Engineer: A histidine sits amid the strands that form this site on a YokE-like PH domain-containing protein from Paenisporosarcina. The target sequence is: MNKEQHAMIVYTEVERKIDFYYKLQKIATHHELTITSENVTTARTKFTLNQVLDVSYRPFSSEAGILYLHTNQGVFPFNIHSNPQTFIDTFRSFK

The starting nanobody, numbered sequentially along its chain like the target, is: QVQLQESGGGLVQPGGSLRLSCAASGTLADLPLLGWYRQAPGKERELVASIFDDGEAFYAESVEGRFTISRDNVKNTLYLQMNSLKPEDTAMYYCRDEESGSWGQGTQVTVSS

Here is the predicted structure of the unmutated complex.
């Protein structure tokens, strides 16, 4: 039996709220996007590897950009602030 | 705000081909990510193919090698070329702008002998 292999990358969700002074506030929460030999798991959804058609990345700086999961249930964006190459390479090693 | 309209569906025999079109009310080139989805009777809607504004495309395994998603910014139209059609491809097909979440109205594809 092989030990489960995985990679992880942190993504952020930014929530915009109007405070009681009527000022726009930005609140960031951090979540994990993980991959094993069987699943890709987000804060909201656990996909089987077969449900994920591909993973793509579009940078807007050297260390920030949007990672996309292309799934049979939709294309989901994830704001990341680190290099996604290990995550992407791990995904492709399981396909 | 973008309005999408599908066309090109119809009845076709197994092994046949169809090309679906999706016309956009705005400028298609300004839409960074577009998709084709389908919904068969009694099933949930699912992603068939997606395409970024630079032409990079992604496909469901069930259609890879048979379907081609493309965009034509001159005609302001998203396409889905469907070849080697099978009865399992029978569904209502929808285009979607992934950023806004806007859907088209759908076009029916029926593959029947």

What does the interface look like?

Analyst: That histidine is the target's H70. Binder S50 hydrogen-bonds to it, F52 and F58 lie against it, and nearby the binder's D54 and E56 form salt bridges with target R58. Every structure and outcome here is computed, with nothing measured in a lab.

Engineer: How does E to W at position 98, in the binder's CDR3, change binding?

Analyst: It is predicted to erode binding sharply. E98 rests on target V75, but with tryptophan no reliable pose emerges, so contacts can't tell us why. The start remains the working design.

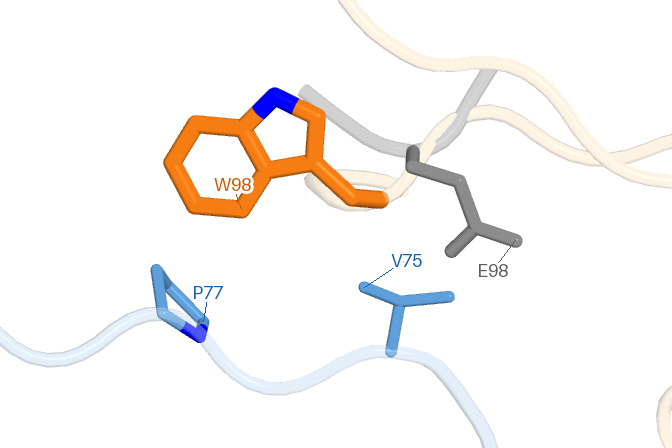
E to W at position 98 near target V75 and P77, with the old side chain gray, the new one orange and target residues blue. Here and below, any dashes link polar atoms that lie close in one sampled model; a bond that most other predictions lack is treated as absent in the text.

Engineer: What does Y to W at position 59, in CDR2, do?

Analyst: Predicted binding holds steady. Either ring only grazes target L53, so the edit isn't kept.

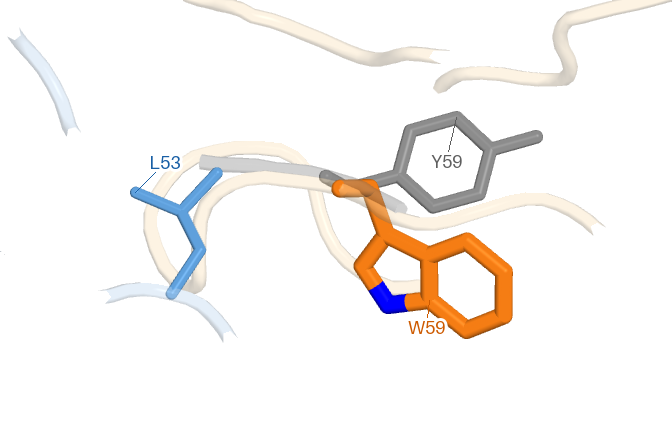
Y to W at position 59 beside target L53.

Engineer: Would F to L at position 52, in CDR2, be preferred?

Analyst: No, the working design is predicted to bind far better. F52 lies against target R58, Y68 and H70, and leucine leaves no dependable pose. Those flat side chains probably favor an aromatic partner.

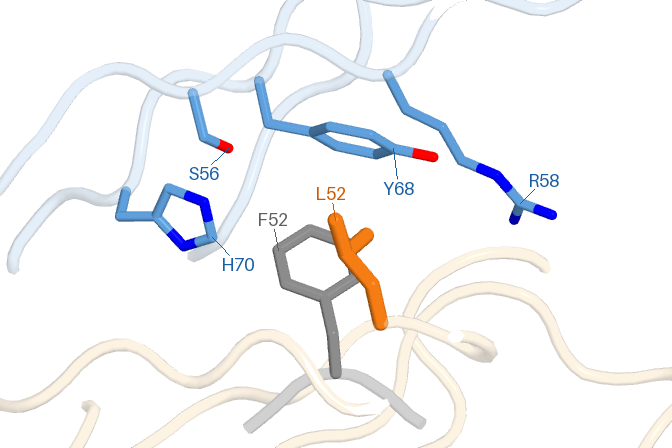
F to L at position 52 near target R58, Y68 and H70.

Engineer: How about S to F at position 50, F to S at 58 and E to L at 98 together?

Analyst: Modelled binding drops steeply, with no credible pose. The design removes the hydroxyl that bonds to target H70, the ring covering target D54, S56 and H70, and the glutamate on target V75. No single edit can be blamed.

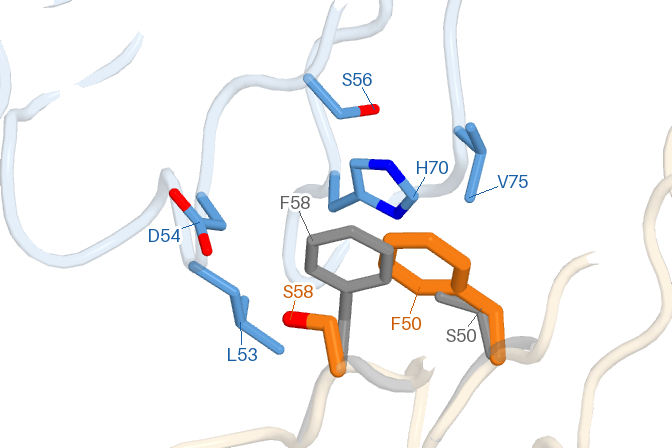
F to S at 58 and S to F at 50 near target D54, H70 and V75, laid onto the earlier pose.

Engineer: What does F to W at position 58, in CDR2, do?

Analyst: It greatly weakens predicted binding, and the model can't place the binder reliably. Tryptophan may be too bulky for the space over target D54, S56 and H70.

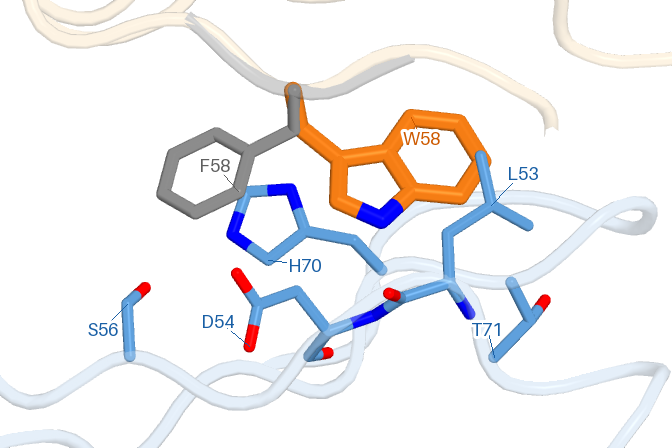
F to W at position 58 near target D54, S56 and H70, laid onto the earlier pose.

Engineer: Is a design with S to L at position 50, F to M at 58 and Y to E at 59 preferable?

Analyst: No, it is expected to bind far worse, and its pose is unresolved. Leucine can't replace serine's hydrogen bond to target H70, but two aromatic rings disappear too, so the cause is uncertain.

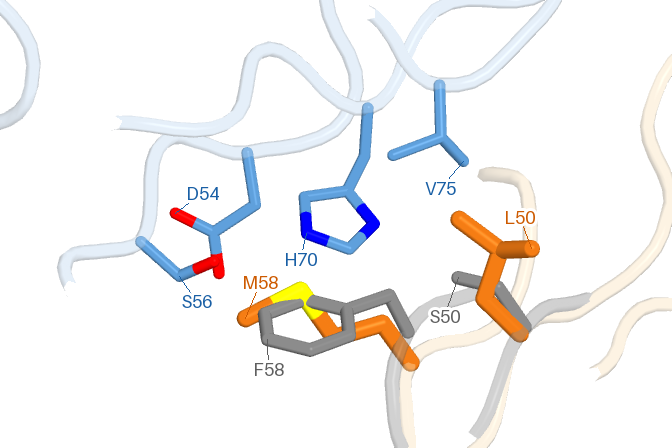
F to M at 58 and S to L at 50 near target D54, S56 and H70, laid onto the earlier pose.

Engineer: How does A to T at position 57, in CDR2, affect binding?

Analyst: Predicted binding falls heavily. A57 has no lasting target contact, yet threonine leaves no trustworthy pose. Contacts don't explain this; the branched side chain might disturb CDR2's shape.

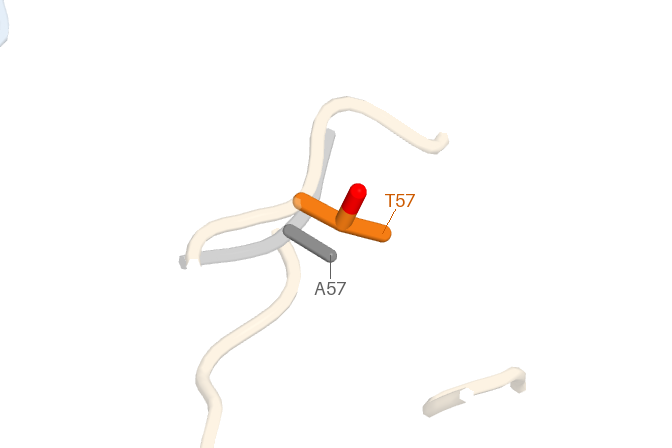
A to T at position 57, with no target residue close enough to draw.

Engineer: What does F to M at position 58 do alone?

Analyst: It weakens predicted binding. Methionine still meets target D54 and H70 but loses S56, probably because a flexible chain covers that surface less well than the ring.

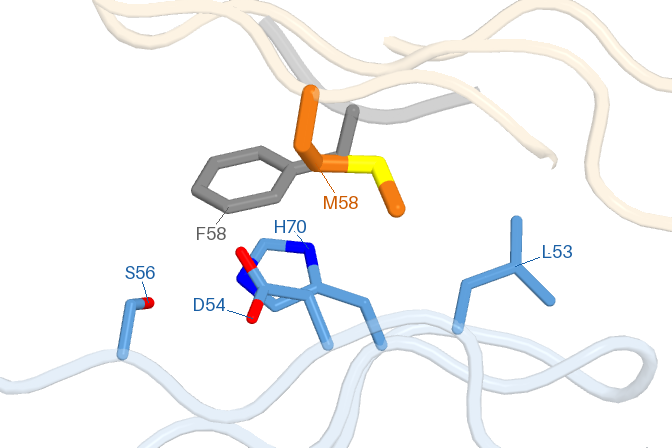
F to M at position 58 near target D54, S56 and H70.

Engineer: Would F to D at position 52, F to H at 58 and Y to W at 59 be preferred?

Analyst: No, the prediction strongly favors the working design, and this one has no settled pose. Both phenylalanines against target H70 are replaced. Losing F52 is a plausible cause, given the leucine result, but it isn't isolated here.

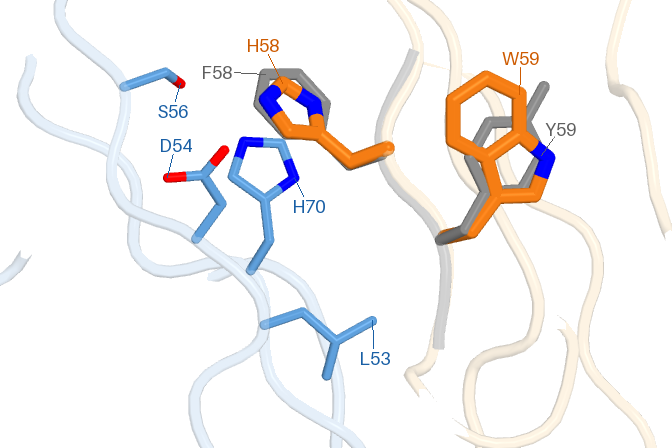
F to H at 58 and Y to W at 59 near target L53, D54 and H70, laid onto the earlier pose.

Engineer: How does L to F at position 31, in CDR1, change things?

Analyst: It leaves predicted binding as is. Neither side chain keeps contact with the target, and L31 stays.

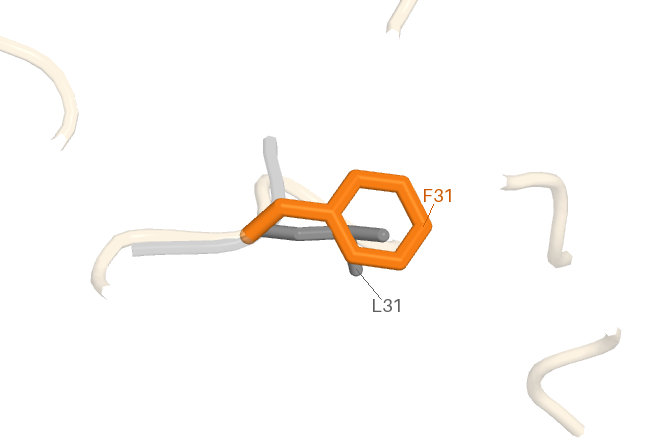
L to F at position 31, with no target residue close enough to draw.

Engineer: What does D to E at position 53, in CDR2, do?

Analyst: It strengthens predicted binding, giving a new working design. D53 brushes target R58, while E53 has no consistent contact, so local contacts don't explain the gain. Elsewhere, framework E44 gains hydrogen bonds to target Q51 and N72, which may contribute.

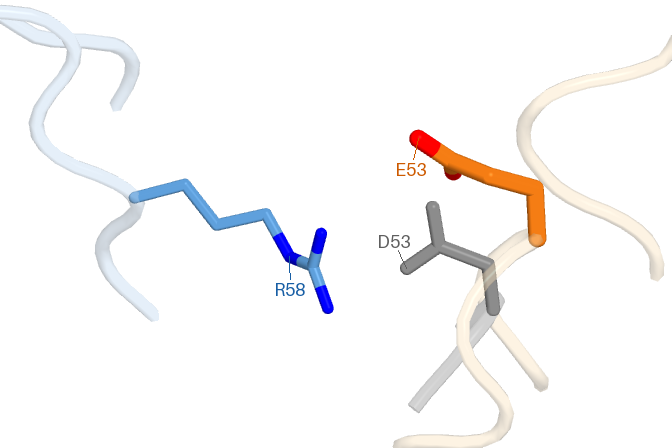
D to E at position 53 near target R58.

Engineer: Would adding P to L at position 32, F to S at 58 and Y to W at 59 be preferred?

Analyst: Yes, it is predicted to bind better, and all three edits carry forward. Binder S58 hydrogen-bonds to target D54, which phenylalanine cannot do, and still touches H70. In CDR1, L32 now skims target Y68, while W59 only grazes target L53, as tyrosine did.

Binder L33 gains contact with target H70, and framework L47 meets target N72, adding a hydrogen bond between their backbones. Binder Y37 loses N72, and E44 loses both new bonds. The smaller serine may let the binder settle differently, but the credit belongs to the group.

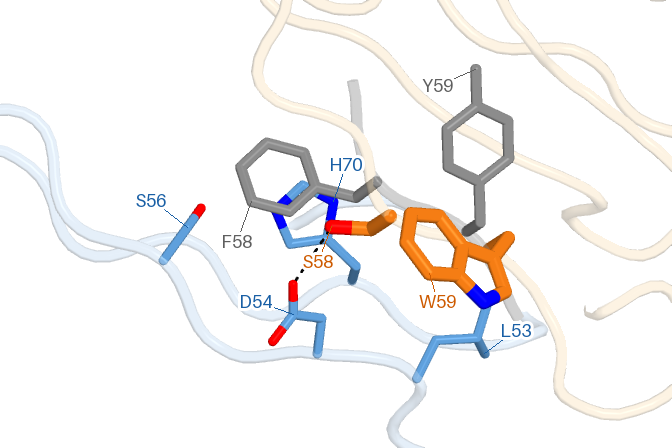
F to S at 58 and Y to W at 59 near target L53, D54, S56 and H70.

Engineer: How do L to I at position 32, S to F at 58 and S to T at 100 change binding?

Analyst: They erode predicted binding badly. Binder F58 regains target S56 but gives up the hydrogen bond to D54. I32 loses its light touch on target Y68, and T100, like serine, makes no steady contact. Binder F52 loses target H70, and L47 trades target L53 for V75. This fits serine being useful at 58, without isolating it.

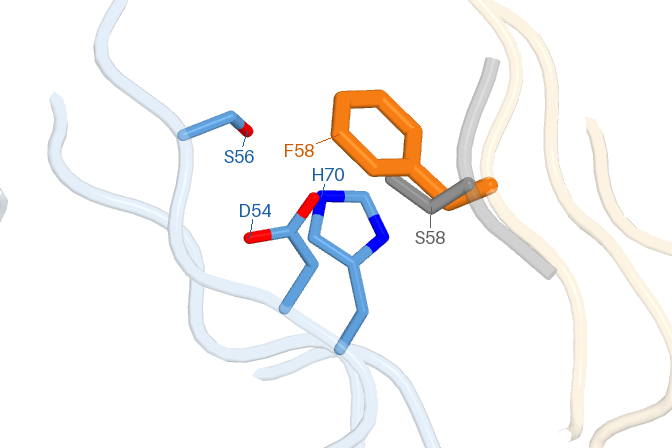
S to F at position 58 near target D54, S56 and H70.

Engineer: What does E to Q at position 56, in CDR2, do?

Analyst: Nothing notable in the prediction. The salt bridge to target R58 gives way to faint contact with target S56 and R58, so this charge seems dispensable. The working design keeps E56.

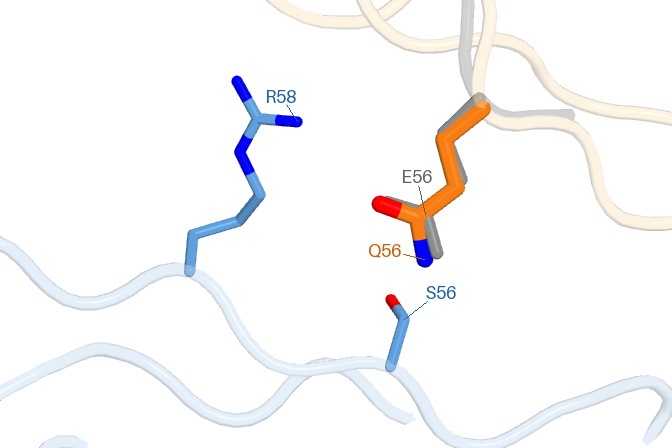
E to Q at position 56 near target S56 and R58.

Engineer: Is S to E at position 58 preferable?

Analyst: No, the working design is expected to bind much better. Glutamate hydrogen-bonds to target S56 and H70 and touches Y68, but abandons D54. The pose shifts, and binder L47 loses target L53, H70 and T71 while gaining V75. Repulsion from the target's acidic D54 is a likely reason.

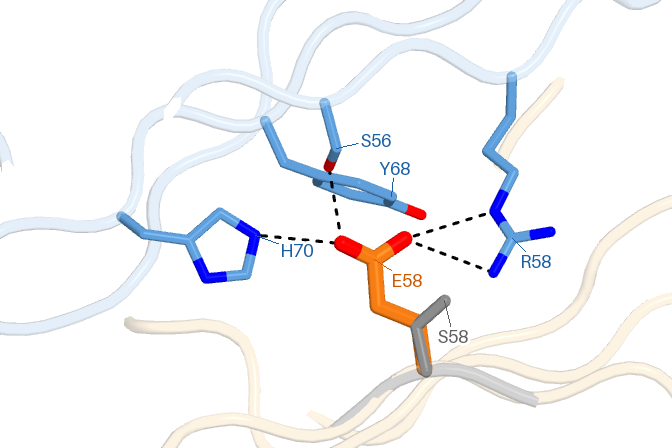
S to E at position 58 near target S56, Y68 and H70, with the old binder laid onto the new pose.

Engineer: How does E to W at position 98 change binding in the current working design?

Analyst: It boosts predicted binding and is kept. Glutamate touches only target V75, whereas tryptophan spreads over Y68, V75 and P77 and hydrogen-bonds to V75's backbone. That largely nonpolar patch plausibly suits a broad ring, although binder L33 loses target Y68 and H70. The same edit is strongly disfavored in the starting design, so its value seems to depend on the intervening edits.

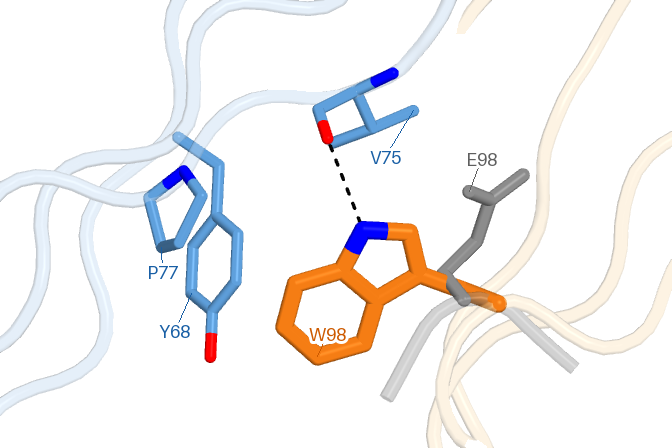
E to W at position 98 near target Y68, V75 and P77.

Engineer: What does L to I at position 28, in CDR1, do?

Analyst: Modelled binding is essentially unchanged. Neither residue engages the target steadily, and L28 stays.

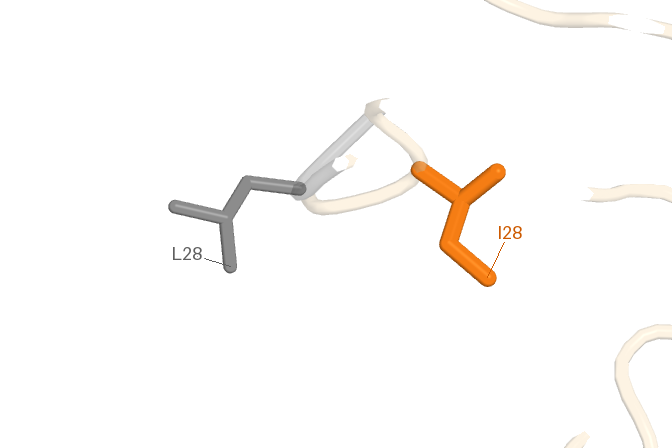
L to I at position 28, with no target residue close enough to draw.

Engineer: Would D to E at position 54, in CDR2, be preferred?

Analyst: No, it is predicted to bind far worse. Binder D54 pairs with target R58, and glutamate yields no reliable pose despite keeping the charge. The extra length may spoil the salt bridge or the loop's shape.

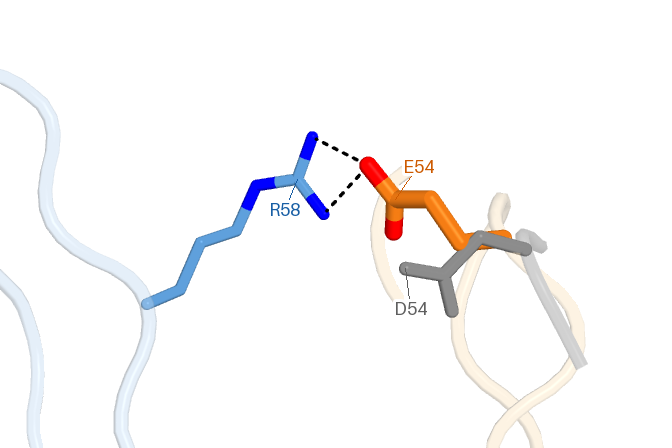
D to E at position 54 near target R58.

Engineer: How does E to W at position 56 affect binding?

Analyst: It cuts predicted binding severely, leaving no convincing pose. The salt bridge to target R58 is removed, but glutamine tolerates that loss, so tryptophan's bulk is the likelier problem.

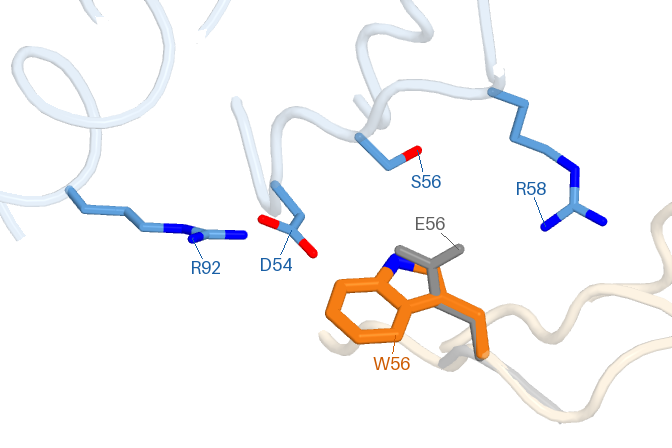
E to W at position 56 near target S56, R58 and R92, laid onto the earlier pose.

Engineer: Which design is best overall?

Analyst: The one carrying L32, E53, S58, W59 and W98. It has a confidently modelled interface and is predicted to bind far better than the start. Its sequence is: QVQLQESGGGLVQPGGSLRLSCAASGTLADLLLLGWYRQAPGKERELVASIFEDGEASWAESVEGRFTISRDNVKNTLYLQMNSLKPEDTAMYYCRDWESGSWGQGTQVTVSS

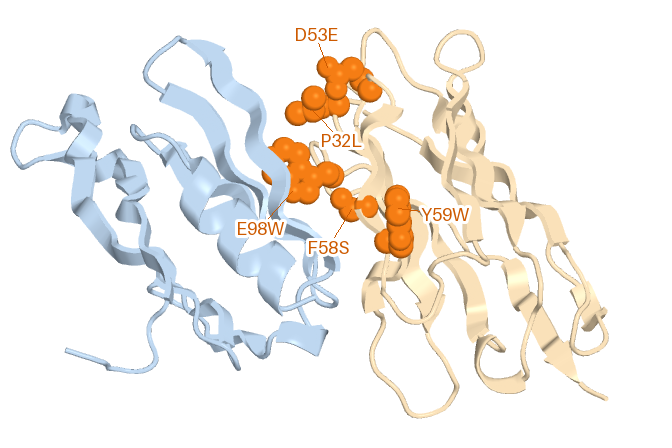
The final complex, with the target pale blue, the binder pale orange and side chains that differ from the start as orange spheres.

Engineer: What does this target want from a binder?

Analyst: Around target H70, the predictions favor an aromatic F52, which also meets R58 and Y68, and a hydrogen-bonding S50, though that serine is never edited alone. Target R58 draws the binder's acidic E53, D54 and E56 into salt bridges in the final model. The short aspartate is preferred at 54, while 56 also accepts glutamine.

With the accompanying edits in place, they favor serine at 58, bonding to target D54, and tryptophan at 98, covering target Y68, V75 and P77. Framework L47 adds a nonpolar side chain against target L53, H70 and T71, plus a backbone bond to N72.

The predictions argue against leucine at 52, glutamate at 54 or 58, tryptophan at 56 or 58, methionine at 58 and threonine at 57.